# A helical minibinder against an alpha/beta hydrolase

The starting design is a 94-residue minibinder that rests its first and fourth helices against the target, an alpha/beta hydrolase family protein from Gammaproteobacteria.

Starting design: DEEREIIKETIDWMMKTAPRLQERFRKRSGGSSHHHHHFKDLRPSMEDALKAFNSDDHSKVSSLLDSLEDSADEFNRALVEFFRDLYDEFKELD

Target, possibly one domain of the full protein: MATVVLVHGLWMPGRDMALLARRLRRAGYHPEIFRYPTTRAPASAHGAELAGFVTRLPAGEVHLVGHSLGGLVIRHALNRGIDRGIDRPGRVVTLGTPHRGSSVACALAGRRTTRWLLGRAWEDGLDGDLPPWTGDRELGTIAGTRPHGVGQFFGSLERPHDGTVAVAETRLPGVPHATVTASHMGLLFHREAARLTATFLATGAFGEQPA

A model of the two together, with the target as the first chain:
Amino acid sequence: MATVVLVHGLWMPGRDMALLARRLRRAGYHPEIFRYPTTRAPASAHGAELAGFVTRLPAGEVHLVGHSLGGLVIRHALNRGIDRGIDRPGRVVTLGTPHRGSSVACALAGRRTTRWLLGRAWEDGLDGDLPPWTGDRELGTIAGTRPHGVGQFFGSLERPHDGTVAVAETRLPGVPHATVTASHMGLLFHREAARLTATFLATGAFGEQPA
Amino acid sequence: DEEREIIKETIDWMMKTAPRLQERFRKRSGGSSHHHHHFKDLRPSMEDALKAFNSDDHSKVSSLLDSLEDSADEFNRALVEFFRDLYDEFKELD
């Protein structure tokens, strides 16, 4: 039974991932939620902690699933040049992760009244300062297209978007990509997003389009 | 069953947590209105929506959430939309 480590996004305690975890358990995985204090350190530091967490898991295949900031934490954990603590076979899925940086986070960081909400979380990821994706693992990205969320209040967000992260911000060249009609948080609860996640973890592809 | 319970627990957790987050945002924004309070307390309306949810009154939940979404300020819109996302998934379990 393969382990799937779930990595939550900004401000969330990990409880937000409970439904996705349950659905992955039903698909035959052993889910583990990695919890971390999202605003206390840059994504690179959380990535080092995630690598350590995975090292302490029982031997075998370990998949990684990140939501939003959590996907950037995963990228740091997998960074071969700085921290190589995750040396286990497995696949990666990200849901609403701004792999190219987040225009909403940038807007929050630029306003005195909202800057504190990010703390250090915007460093080394949300600001666009990420290590290159080297392709050492199979990665699939899932983006939401329901345009409801707080991002609408902080300037234009390129369409399509999930209300927080633009689809364009989630894309990486040559990386399989899927979209679902979900808001940023709705990605965690959306039945098709969970199905696509499980399919990619099993096969390395998102499979056929639903009717 | 288990998914329904997880959704209910997540909604309950959010409703208990939101007032603390709202108060922190109010104190730090420095932009509290001198005339009108900056963040309307939506807890009574959200509690009504949660009560309707627990009674399986789907039309009332939808109506209350529509009204709240139309009137919500910046912070409260995020909370209302979070509830809406969970509620929409809950409906799919029927």

On helix 1, binder E2 and E3 form salt bridges with the target's cluster of R22, R23 and R26, while binder I6 and I7 cover target L19. On helix 4, binder F82 and L86 meet a hydrophobic patch made of target M185 and F189, flanked by salt bridges from binder D85 and E89.

All structures here are computed, and every effect on binding is judged from those models rather than measured. Each design adds mutations to the parent, meaning the best binder so far.

## Along helices 1 and 4

Binder S29, on helix 1, only grazes target T113. Is S29F harmful or helpful to the complex with the target?

Prediction: Neither; it is roughly neutral, and the parent stays. The new ring lies against target W116, while binder W13 loses its contact with target M12. The gain and the loss may offset each other.

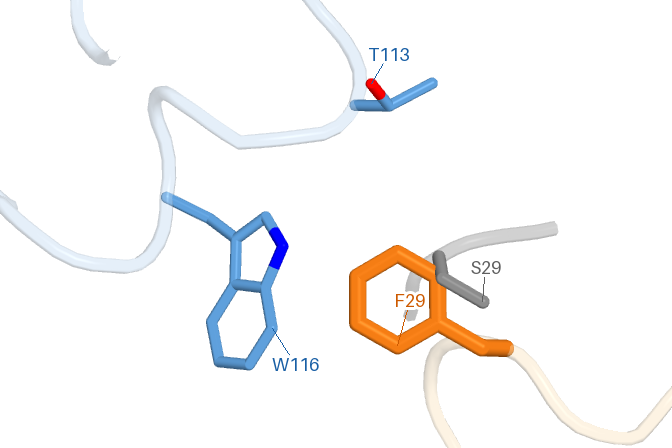
Binder mutation S29F beside target T113 and W116, with the old side chain in gray, the new one in orange and target residues in blue. Here and below, any dashes link polar atoms that lie close in one sampled model; the description keeps to bonds found in a majority of the models.

Binder E3 lies against target L19 and forms salt bridges with target R23 and R26, while binder L86 rests on target F189. If E3K and L86M are introduced together, is binding predicted to drop?

Prediction: Yes, it is predicted to drop sharply, and neither mutation is kept. The binder cannot be placed reliably, so its new contacts are unknown. Repulsion between lysine and the target's arginines is a plausible cause, but this design cannot separate the two mutations.

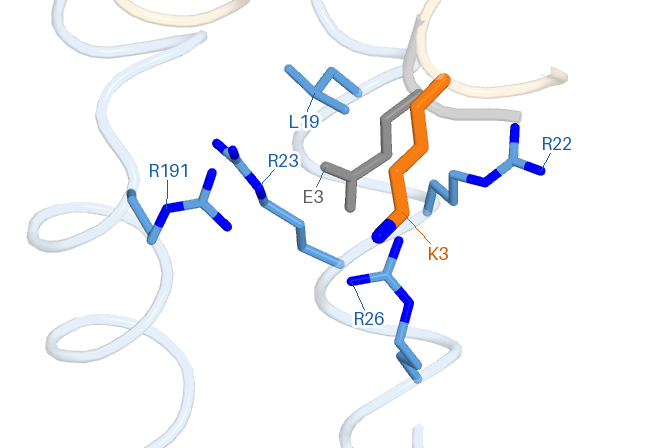
Binder mutation E3K with target L19, R22, R23, R26 and R191.

Binder F82, on helix 4, touches target M185 and F189. With F82M, is binding tightened or loosened?

Prediction: Tightened, by the look of the model, and F82M joins the parent. Methionine keeps the contact with target M185 but gives up target F189. A flexible hydrophobic chain may fit here more comfortably than a rigid ring, though the contacts alone do not explain the gain.

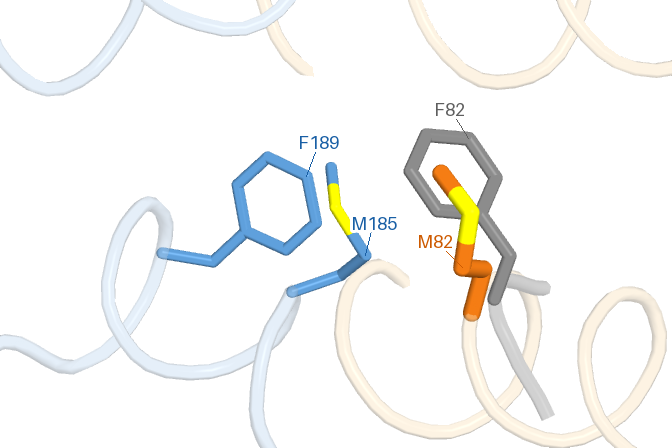
Binder mutation F82M with target M185 and F189.

## The target's arginines

In this parent, binder E3 still touches target L19 and pairs with target R23 and R26. Is complex formation favoured or disfavoured by E3D?

Prediction: Disfavoured, so glutamate stays. Aspartate pairs with target R22 and R26, leaving target L19 and R23. The binder shifts, and its D85 loses a salt bridge to target R146. Because the charge is unchanged, the shorter reach of aspartate is the likely problem.

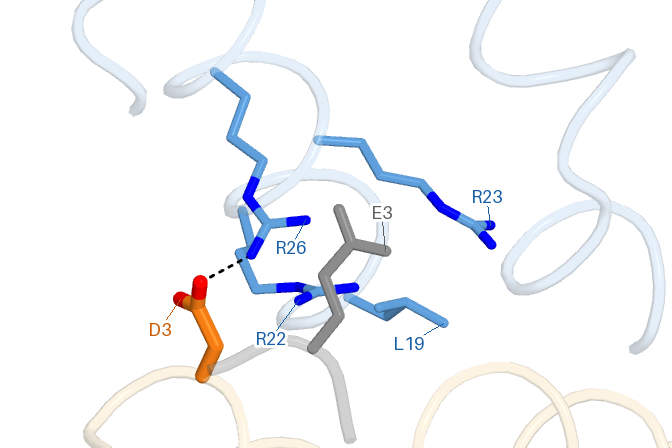
Binder mutation E3D with target L19, R22, R23 and R26.

Binder T10, further along helix 1, makes only glancing contact with target R15. Is T10E harmful or helpful to the complex?

Prediction: Harmful, and the parent stands. The glutamate lies against target R15 and forms a salt bridge with it, and binder R77 gains contact with target F153. These additions do not explain the result. In general, a surface salt bridge may not repay the cost of drawing charged groups away from water.

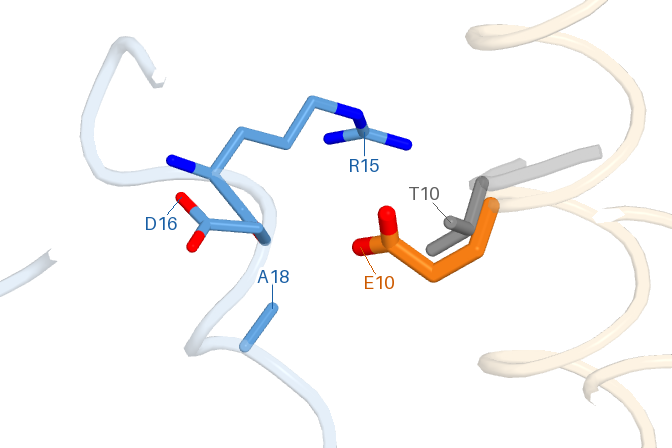
Binder mutation T10E with target R15, D16 and A18.

Binder E2 pairs with target R22, and binder E3 engages target L19, R23 and R26. Assume E2D and E3V are both introduced. Is binding predicted to drop?

Prediction: Yes, a large drop is predicted, and both are discarded. No dependable arrangement of the complex emerges. Shortening one acid and removing its neighbour probably weakens the hold on the arginine cluster, though each mutation's share is unknown.

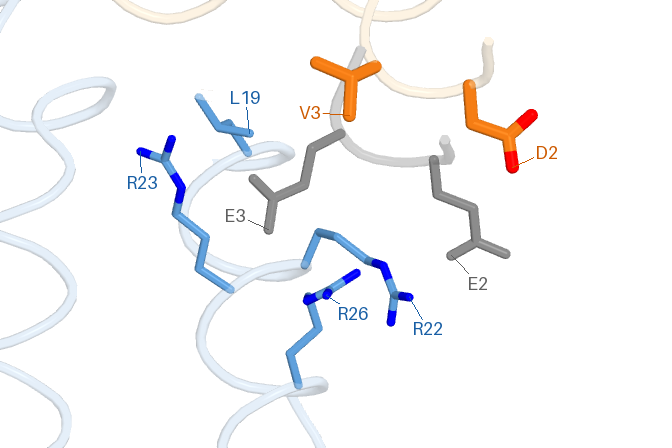
Binder mutations E2D and E3V, laid onto the parent's pose, with target L19, R22, R23 and R26.

Binder R84, on helix 4, just brushes target R146. With R84W, is binding tightened or loosened?

Prediction: Loosened, going by the model, so arginine stays. Tryptophan finds no lasting contact with the target. Removing a positive charge near another might seem useful, but it may leave a large hydrophobic ring with nothing to cover. The contacts offer no firm explanation.

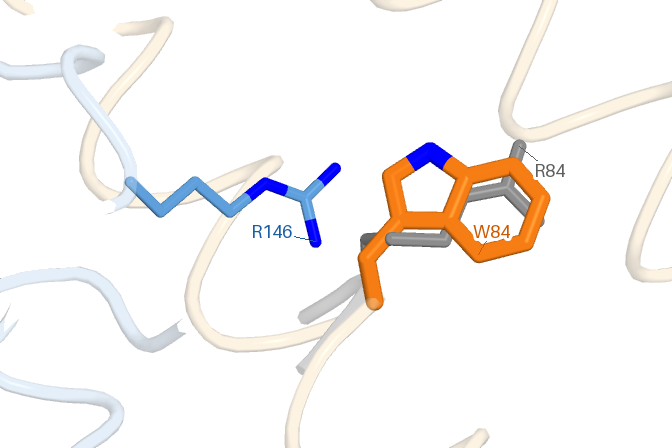
Binder mutation R84W with target R146.

Also on helix 4, binder R77 has no consistent partner in the parent, whereas binder E89 touches target F189 and forms salt bridges with target R23 and R191. Is complex formation favoured or disfavoured by R77Y with E89D?

Prediction: Strongly disfavoured, and the parent is unchanged. The binder's placement is too uncertain to show new contacts. Aspartate may fall short of the partners that glutamate reaches, but the tyrosine could also contribute.

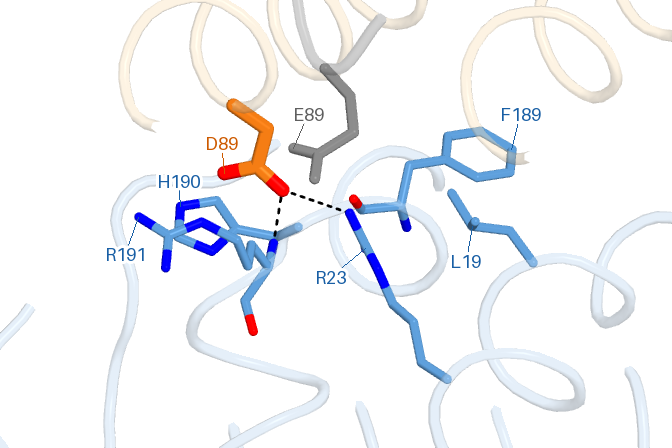
Binder mutation E89D with target L19, R23, F189, H190 and R191.

Back on helix 1, binder E3 sits against target L19 and offers its negative charge to target R23 and R26. Is E3K alone harmful or helpful to the complex?

Prediction: Harmful, and it is not kept. Lysine still touches target L19, but its positive charge lies near target R23 and R191. The binder shifts: its I7 moves from target L19 to F189, its W13 leaves target R15, and its E81 loses a salt bridge to target R146. New contacts from binder E74 to target R111 and binder F75 to target L117 apparently do not compensate. Replacing attraction with repulsion probably drives the rearrangement.

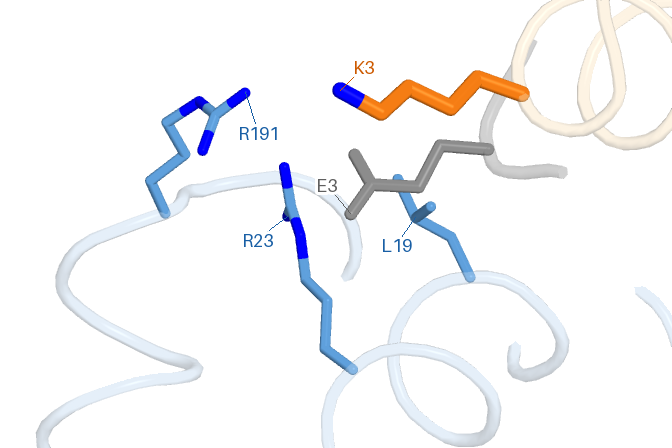
Binder mutation E3K, with the parent laid onto the new pose, beside target L19, R23 and R191.

Assume E3P replaces that same glutamate, the partner of target L19, R23 and R26. Is binding predicted to drop?

Prediction: Yes, it is predicted to drop, and glutamate stays. Proline touches target L19 but cannot form salt bridges. The pose changes, separating binder I6, I7 and W13 from target R22, L19 and R15 respectively, although binder R77 gains target F153. Together, the substitutions at this position suggest that it needs both negative charge and length.

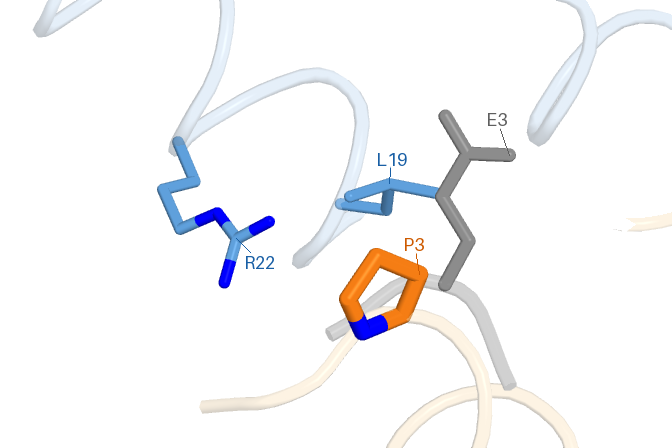
Binder mutation E3P, with the parent laid onto the new pose, beside target L19 and R22.

## Around target F189 and R15

Binder L86, on helix 4, leans on the ring of target F189. With L86V, is binding tightened or loosened?

Prediction: Loosened in the model, so leucine stays. Valine still reaches target F189, but the binder moves. It gains some packing, including its A78 against target V150, while losing the salt bridges from its E81 to target R146 and its E89 to target R23. The shorter, beta-branched side chain may keep its contact only by displacing the helix.

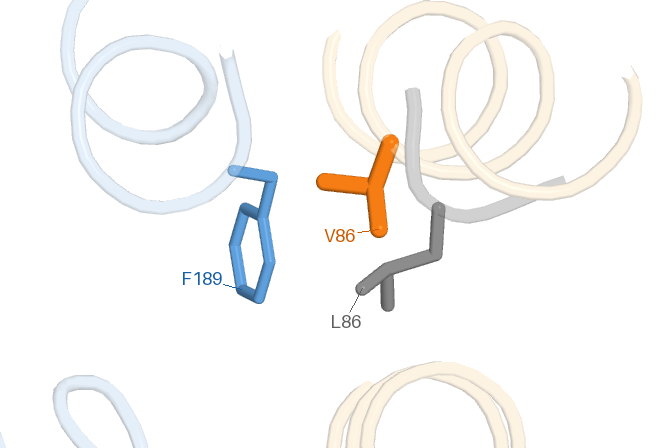
Binder mutation L86V with target F189.

Binder E9, on helix 1, holds target R15 through a salt bridge and a backbone hydrogen bond. Is complex formation favoured or disfavoured by E9S?

Prediction: Neither; formation appears about the same, and the parent is retained. The backbone bond persists, and serine makes its own hydrogen bond to target R15 in place of the salt bridge. A small polar group seems sufficient here.

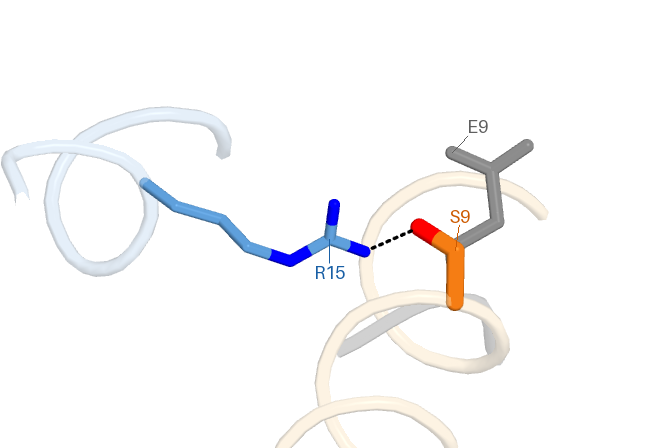
Binder mutation E9S with target R15.

Binder L86 and E89 both touch target F189, and the glutamate also pairs with target R23 and R191. Is L86Q with E89A harmful or helpful to the complex?

Prediction: Very harmful, and neither is carried forward. The model gives no trustworthy position for the binder. Glutamine brings a polar group to a hydrophobic patch, while alanine removes both charge and reach. Either or both could be responsible.

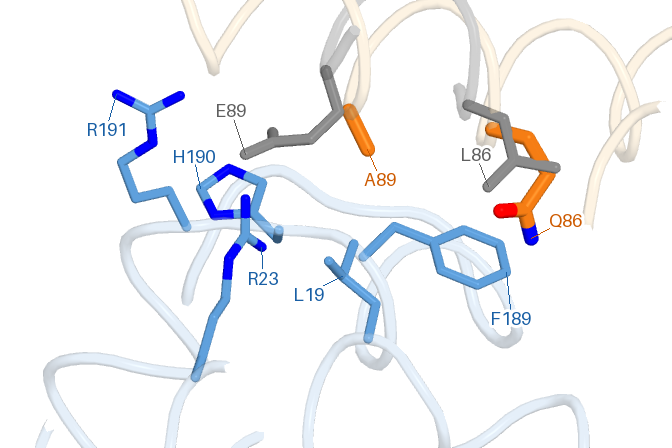
Binder mutations L86Q and E89A, laid onto the parent's pose, with target L19, R23, F189, H190 and R191.

## Beside target S183 and L19

Binder F75, in a loop, skims target V150. On helix 4, binder D85 pairs with target R146, hydrogen-bonds to target S183 and touches target G186. If F75G and D85E are introduced, is binding predicted to drop?

Prediction: No, it is predicted to rise, and both mutations join the parent. Glycine only grazes target F153. Glutamate keeps the salt bridge and hydrogen bond, settles against target R146 and S183, and adds a hydrogen bond to the latter's backbone. Its extra reach is a plausible reason, but the change in the loop may matter too.

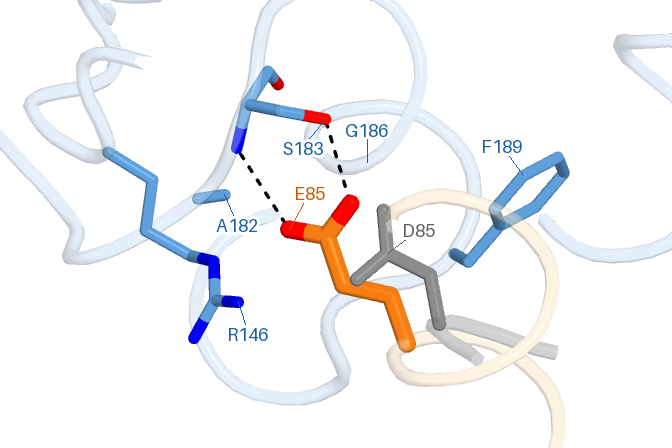
Binder mutation D85E with target R146, A182, S183, G186 and F189.

Binder I7, on helix 1, sits against target L19. With I7A, is binding tightened or loosened?

Prediction: Tightened, as modelled, and I7A is kept. Alanine still touches target L19. Binder I11 now meets target F189, binder M14 meets target M185, and binder E92 gains a backbone hydrogen bond with target R191. In exchange, binder E89 loses its salt bridge to target R23 and its packing against target R191, and binder E3 lies less closely on target R26. The smaller side chain may let helix 1 settle onto the hydrophobic patch.

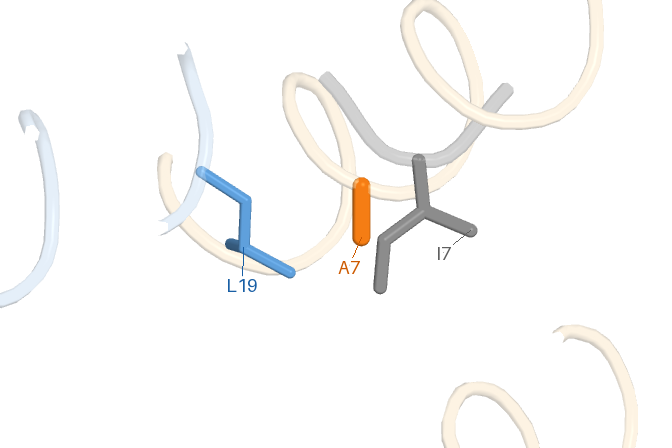
Binder mutation I7A with target L19.

## The interface as a whole

The best design carries I7A, F75G, F82M and D85E. It is predicted to bind far better than the starting design, and its interface is modelled with confidence.

Final design: DEEREIAKETIDWMMKTAPRLQERFRKRSGGSSHHHHHFKDLRPSMEDALKAFNSDDHSKVSSLLDSLEDSADEGNRALVEMFRELYDEFKELD

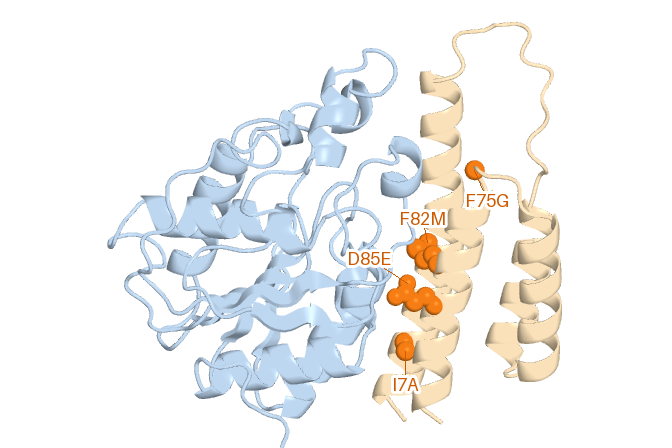
The final complex, with the target in pale blue, the binder in pale orange and side chains that differ from the start as orange spheres.

What does this target want from a binder?

The predictions favour long acidic side chains around a hydrophobic centre. Binder E2 and E3 serve the target's R22, R23 and R26, and position 3 fares worse with a shorter acid, a lysine or a proline. Binder E85 reaches target R146 and S183, though its benefit appears only alongside F75G. Binder E89 also seems worth keeping, although it is changed only in double mutants and ends up supplying packing and a hydrogen bond rather than salt bridges.

Against target L19, M185 and F189, the models favour fit over bulk: a small alanine at binder position 7, a flexible methionine at 82 and leucine rather than valine at 86, supported by binder I6, I11 and M14. Binder positions 9 and 29 tolerate the substitutions tried. The predictions argue against glutamate at binder position 10, tryptophan at 84, and assuming that an added salt bridge or aromatic contact will improve a design by itself.